The binder covered a patch of a Chloroflexota NUDIX hydrolase made up of strands, loops and part of a helix, with exposed hydrophobic side chains lying among charged ones.

Target sequence: MTDLQSQFPHLFNTTYREPIQMQFELWQTPPQDRLISNVNLVPYIGDKWLIIQVDNIFWELPGGTREPDEPFPETLKRELLEEAGVQLKSITPLGAWHCHSNAPQPYRPHLPHPDFYRYVSYGEVEIVGQPLNPSDAEQVTLVELVTLEEAIRRYKSIGRDDFAELYALTALIRDQKAQSS

Starting nanobody (VHH): EVQLVESGGGLVQAGDSLRLSCTASGRLFDTNLVAWFRQAPGKEREFVSVINWRTGYTDYADSVRGRFSISADSAKNTVYLQMNSLKPEDTAVYYCAVYEVDPFGGFLGDKREAHWGQGTQVTVSS

Folding the sequences together gives this model.
């Protein structure tokens, strides 16, 4: 039986960035909605993986922060359409960063504090358009379908070994679940 | 607070070379990415080049690929932009930027915080 934490240390190691401590955990169901601050997806189409680039520089994990009174599934739907021009065909829980903040106040007034989750799922998507790129937001400069190996290389190139490992872990888990069903 | 100082700009003729420098005073603790942008009169600021000096990753805008080269000297806390085969279209104020890592920033939907220098003018006459 594989020890996933030792295989994916950049993903599972506790990270501290003042004022936040974060640790990735596997989840078979979503955390409670009221405790979720951010929702992200590892998206794929067949054997290819979708990645996005922001501001010509940053390979990013699609998703984003919840708005006031917004259930997390609606956050994910909205962010995927805005950032990548895609709609979900399937969604499966993967995990979450369990976060603890030492700040006196949450990052935004409506977000959970001091403990919260950055929830991640994976799923097949369908391309239905282009990124919306509203003028008051970060600009998505590329949306690409790539091999797993290329996605890993892209994330590592900008120092996001945690996201590289997240994609690798997702591929492993997805393939295991496909074999057992 | 990080302060960035660009230098090395000037007036040159088409075909000439210049090397720009971006030196940080203070700590670049929260990021390994330094980028160059430029802004010509009446235009939006545009991406030129980026370096991750920890990993050696570099990238360039298509308009400068093959002519410009980005490098870093971590001991001097300095990033360089070598600009060869300059064209009048390269005339702009050149800015360096350092991106501060924020646990909530960088997940799409939140603005990424950057520290900008004051800029250095590059003018290329025909």
């Amino acid at each position: 039986m594989t020890d996933l934490q030792s295989q994916f240390p950049h993903l599972f190691n506790t990270t501290y960035r003042e004022p936040i401590q974060m640790q990735f955990e596997l989840w078979q169901t979503p955390p409670q909605d009221r405790l979720i601050s951010n929702v992200n997806l590892v998206p794929y189409i067949g054997d290819k993986w979708l990645i996005i680039q922001v501001d010509n520089i940053f390979w990013e994990l699609p998703g984003g922060t919840r708005e006031p009174d917004e259930p997390f599934p609606e956050t994910l739907k909205r962010e995927l359409l805005e950032e990548a021009g895609v709609q979900l065909k399937s969604i499966t829980p993967l995990g979450a960063w369990h976060c603890h903040s030492n700040a006196p106040q949450p990052y935004r007034p409506h977000l959970p504090h001091p403990d919260f989750y950055r929830y991640v799922s994976y799923g097949e998507v369908e391309i239905v358009g282009q990124p919306l790129n509203p003028s008051d937001a970060e600009q998505v400069t590329l949306v690409e379908l790539v091999t797993l190996e290329e996605a890993i290389r892209r994330y590592k190139s900008i120092g996001r070994d945690d996201f590289a490992e997240l994609y690798a872990l997702t591929a492993l888990i997805r393939d295991q679940k496909a074999q057992s069903s | 607070e990080v302060q960035l100082v660009e230098s090395g700009g000037g007036l040159v003729q088409a075909g000439d070379s210049l090397r720009l420098s971006c030196t940080a005073s203070g700590r670049l603790f929260d990021t390994n990415l330094v980028a160059w942008f430029r802004q010509a009169p009446g235009k939006e600021r545009e991406f030129v080049s980026v370096i991750n000096w920890r990993t050696g990753y570099t990238d360039y805008a298509d308009s400068v690929r093959g002519r410009f080269s980005i490098s870093a000297d971590s001991a001097k806390n300095t990033v360089y932009l070598q600009m060869n085969s300059l064209k009048p279209e390269d005339t702009a104020v050149y800015y360096c930027a350092v991106y501060e890592v924020d646990p909530f920033g960088g997940f799409l939907g939140d603005k990424r915080e950057a520290h900008w220098g004051q800029g250095t003018q590059v003018t290329v006459s025909s």

Residues are numbered sequentially along each chain, not by an antibody scheme. All structures and changes in binding were computed, and none was measured. Each mutant was built on the best design so far, the incumbent, and compared with it.

## Mutant 1: L33Y

The binder's L33, in CDR1, lay against target F58 and I158. The predicted takeaway for L33Y was that binding deteriorated sharply. Tyrosine kept F58 and hydrogen-bonded to the I158 backbone, but the pose shifted and binder N52 and T55 lost their bonds to the backbone of target S157. The ring was probably too bulky.

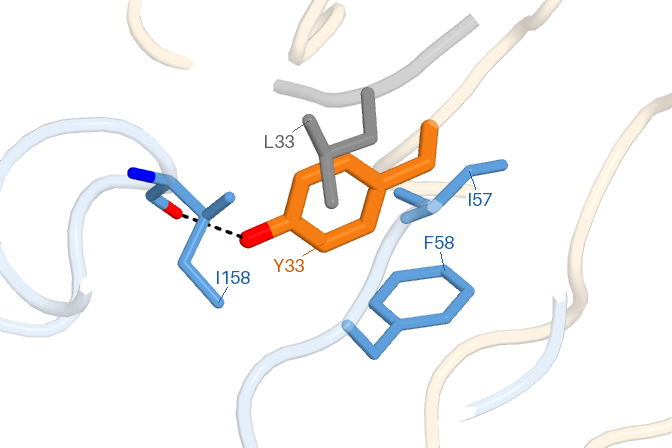
L33Y beside target I57, F58 and I158, with the old side chain gray, the new one orange and target residues blue. The close-ups each come from a single predicted structure, whose polar contacts are dashed; the text goes by what most predictions agree on, which may be fewer bonds.

## Mutant 2: D30P + L33H

In CDR1, D30 had no stable contact, while L33 met target F58 and I158. The modelled consequence was weakened binding. Proline stayed out of contact, and histidine added target I57, but binder N52 again lost its bond to S157. A ring at 33 may have been disruptive, although proline's share could not be separated.

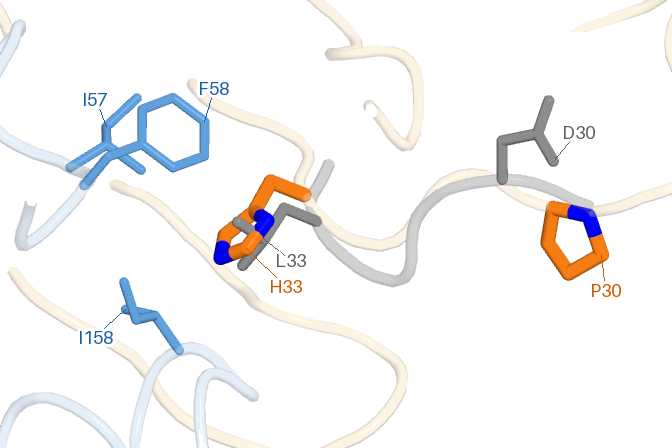
D30P + L33H, with target I57, F58 and I158.

## Mutant 3: Y99F + P103G

In CDR3, Y99 rested on target I57 and F58, and P103 on target R17. Grafting these replacements onto the incumbent left its predicted grip about the same. Phenylalanine kept only F58, and glycine grazed target R160 and D162. Neither the hydroxyl nor the proline ring seemed essential, but the pair was not kept.

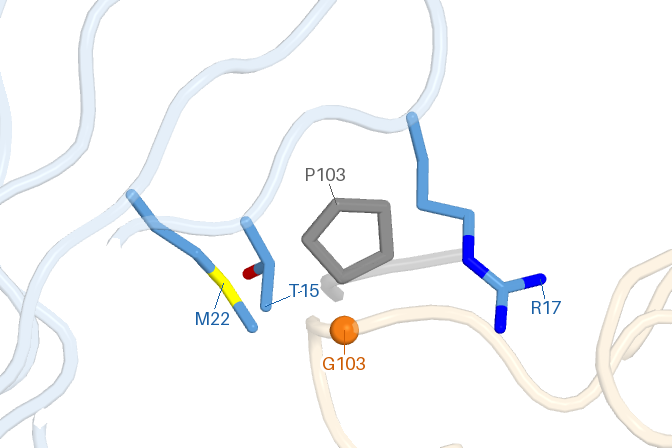
P103G near target T15, R17 and M22, with the old binder overlaid on the new pose.

## Mutant 4: T55R + F107L

T55, in CDR2, hydrogen-bonded to the backbone of target S157, and F107, in CDR3, touched target R118 and F163. This mutant was predicted to be a stronger binder and became the incumbent. Arginine bonded to the backbone of target K156 and formed a salt bridge with D161, while leucine retained R118. Charge pairing was a plausible benefit, but neither replacement was tested alone.

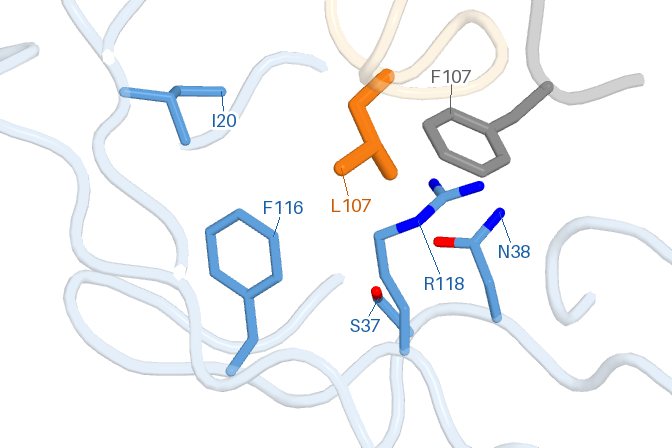
F107L among target I20, S37, N38, F116 and R118, with the old binder overlaid on the new pose.

## Mutant 5: F104Y

The incumbent's F104, in CDR3, sat against target R17, I20 and M22. With F104Y introduced, the computed verdict was impaired binding. Tyrosine gained hydrogen bonds, including to the backbone of R17 and I20, but left M22, and binder D102 lost its salt bridge with R17. Accommodating the hydroxyl probably displaced the loop.

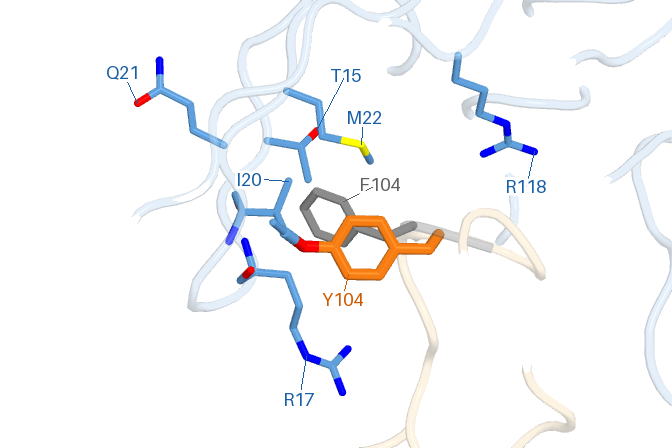
F104Y with target T15, R17, I20, Q21, M22 and R118.

## Mutant 6: A35L + D110G

A35, in CDR1, only brushed target I57, while D110, in CDR3, formed a salt bridge with target R108. Predicted binding deteriorated severely, and the mutant could not be placed reliably on the target. Crowding by leucine, the missing charge or a more flexible CDR3 could each have contributed.

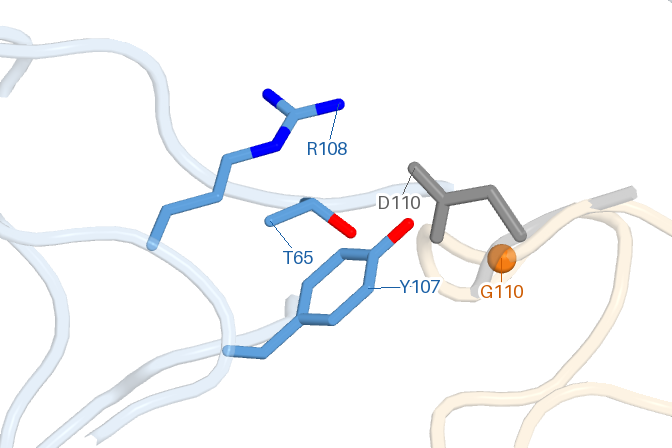
D110G with target T65, Y107 and R108.

## Mutant 7: D30G + R55E

Binder D30 had no lasting contact, whereas R55 engaged target K156 and D161. The consequence was greatly weakened binding in the model. Glycine made no stable contact either, and glutamate lost the arginine's bonds, merely skimming target K156 and S157. Placing an acid near D161 was the likelier cause, although it was not isolated.

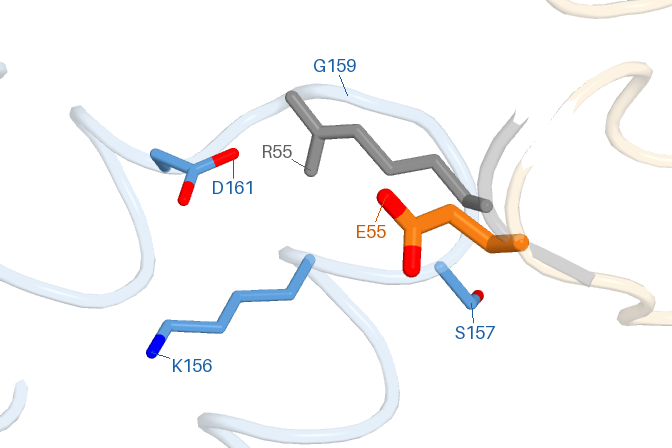
R55E with target K156, S157, G159 and D161.

## Mutant 8: Y99S

The binder's Y99 covered target I57 and F58. Grafting in serine loosened the predicted grip drastically, and no trustworthy binding arrangement emerged. Since phenylalanine had been tolerated in mutant 3, the ring's hydrophobic bulk was probably what mattered.

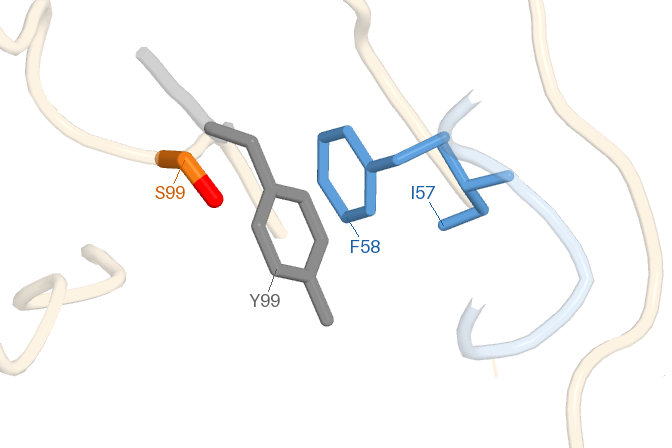
Y99S beside target I57 and F58, with the mutant overlaid on the earlier design's pose.

## Mutant 9: V50I

V50, in CDR2, nestled against target I57. The V50I mutant was predicted to bind far more weakly than the incumbent. Isoleucine still touched I57, but binder Y57 lost target I158. The contacts did little to explain so large a drop, though tight space was a possibility.

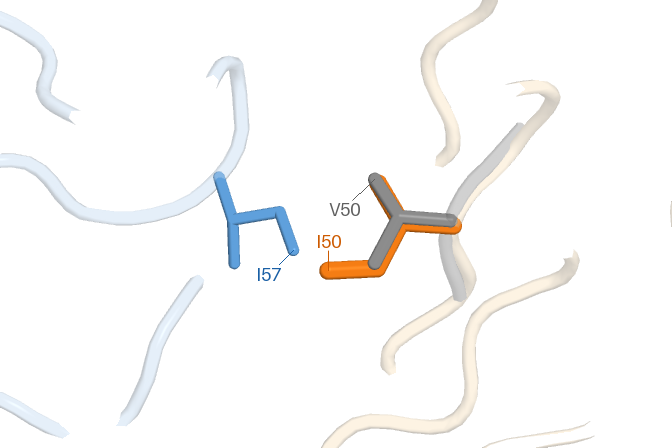
V50I beside target I57.

## Mutant 10: V50L

Leucine, which branches farther from the backbone, replaced the same valine against target I57. The computed verdict was major impairment. The I57 contact survived, but binder R55 lost its bond to target K156, and binder Y57 again left I158. Extra volume, regardless of branching, seemed to push CDR2 out of position.

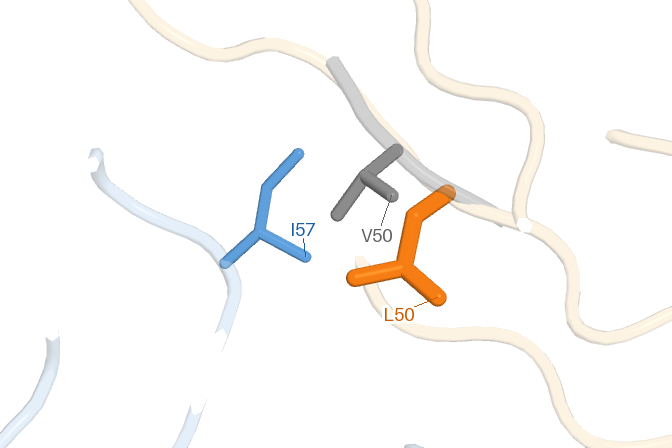
V50L beside target I57.

## Mutant 11: V50Y

This replacement exchanged the binder's valine at target I57 for an aromatic residue. The takeaway was a steep fall in predicted binding. Tyrosine reached target I57 and I158 and hydrogen-bonded to S157, yet binder R55 and Y57 suffered the same losses as with leucine. Its added contacts apparently could not offset the crowding.

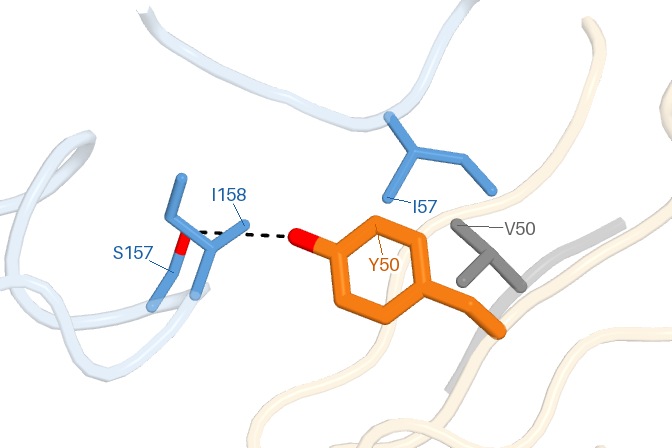
V50Y with target I57, S157 and I158.

## Mutant 12: Y57M

The binder's Y57, in CDR2, lay over target S157 and I158. The predicted consequence of Y57M was weaker binding. Methionine kept only S157, and binder V50 lost target I57. A flexible chain probably supported this edge less well than a flat ring.

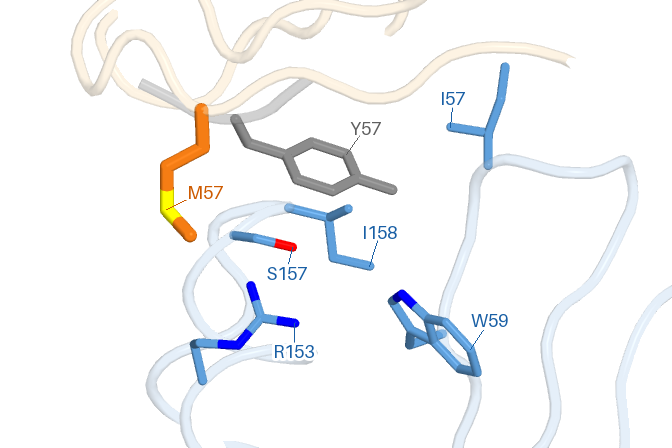
Binder replacement Y57M with target I57, W59, R153, S157 and I158.

## Mutant 13: G105S

G105, in CDR3, made no consistent contact with the target. Grafting in serine improved the predicted grip, and this mutant became the incumbent. Serine only grazed target R160, but neighboring binder F104 gained target T15 and Y16. Being less flexible than glycine, serine may have helped indirectly by settling the loop.

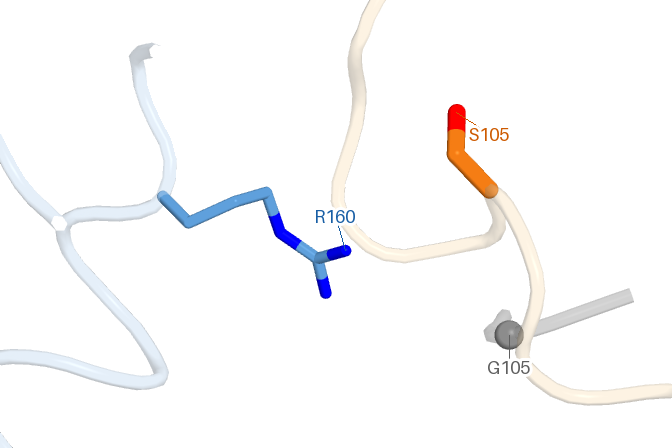
G105S near target R160, with the old binder overlaid on the new pose.

## Mutant 14: L33M + Y57Q

Binder L33 touched target F58 and I158, and binder Y57 touched S157 and I158. This mutant was a weaker predicted binder than the incumbent. Methionine traded F58 for target I57, and glutamine kept only S157. Either loss of hydrophobic cover could have been responsible.

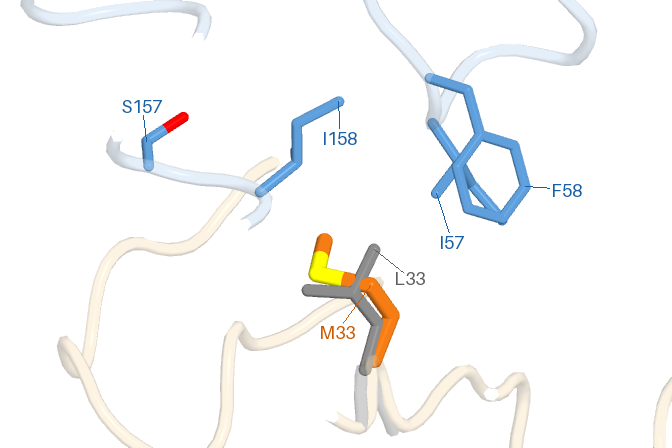
L33M with target I57, F58, S157 and I158.

## Mutant 15: R112Y

R112, in CDR3, lay against target F58 and E60 and formed salt bridges with E60 and E138, but was also close to positively charged R160. The modelled verdict on R112Y was improvement, making it the incumbent. Tyrosine kept the packing and hydrogen-bonded to E60 and R160, while binder K111 picked up E138. Relief of charge repulsion probably outweighed the lost salt bridges. Binder Y57 left I158 here too, so that loss alone was unlikely to explain earlier setbacks.

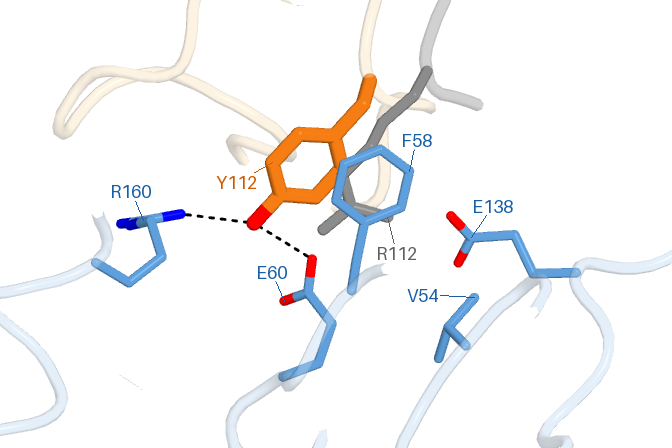
R112Y with target V54, F58, E60, E138 and R160.

## Mutant 16: L107M

The binder's L107, in CDR3, leaned on target R118. With L107M, predicted binding held roughly steady, and leucine stayed. Methionine additionally reached target I20, C99 and F116, while binder Y57 regained I158 and K111 lost E138. The wider reach may have been offset by the cost of ordering a flexible chain.

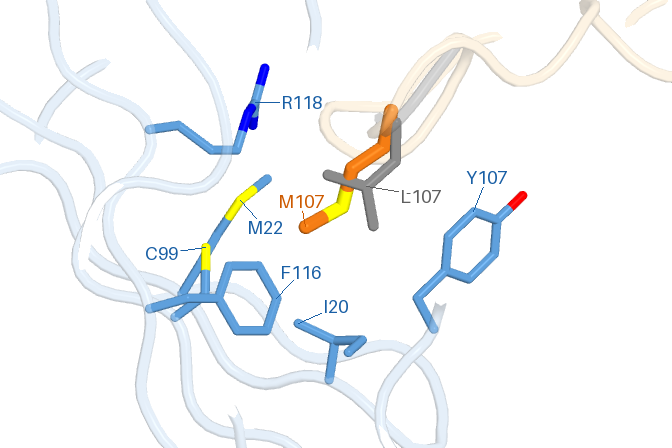
L107M with target I20, M22, C99, Y107, F116 and R118.

## What the predictions favored

The best design was mutant 15, carrying T55R + G105S + F107L + R112Y. It was predicted to bind far better than the start, with a confidently modelled interface.

Final sequence: EVQLVESGGGLVQAGDSLRLSCTASGRLFDTNLVAWFRQAPGKEREFVSVINWRRGYTDYADSVRGRFSISADSAKNTVYLQMNSLKPEDTAVYYCAVYEVDPFSGLLGDKYEAHWGQGTQVTVSS

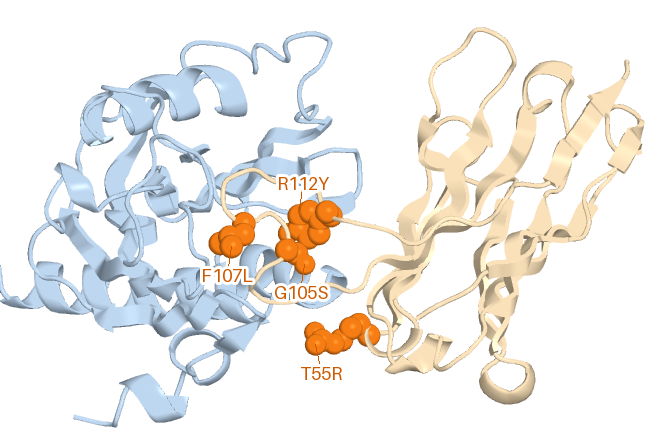
The final complex, with the target pale blue, the binder pale orange and side chains differing from the start as orange spheres.

The predictions favored close-fitting hydrophobic cover over target I57, F58 and I158, supplied by binder L33, an aromatic ring at 99, and framework F37 and F47. Along target K156 to D161, they favored hydrogen bonding from binder N52, a ring at 57 and arginine at 55, although arginine arrived as part of a pair.

In CDR3, they favored phenylalanine at 104 against the target's strand around I20, serine at 105, and neutral tyrosine at 112 between target E60 and R160. Leucine and methionine served about equally at binder 107. Binder D102 paired with target R17, and D110 ended up against target Y107.

The predictions argued against enlarging binder V50, putting tyrosine at 33 or 104, and removing the ring at 57 or 99. Less certainly, they disfavored an acid at 55, and A35L + D110G was best avoided as a pair. New contacts did not compensate when neighboring ones were disturbed.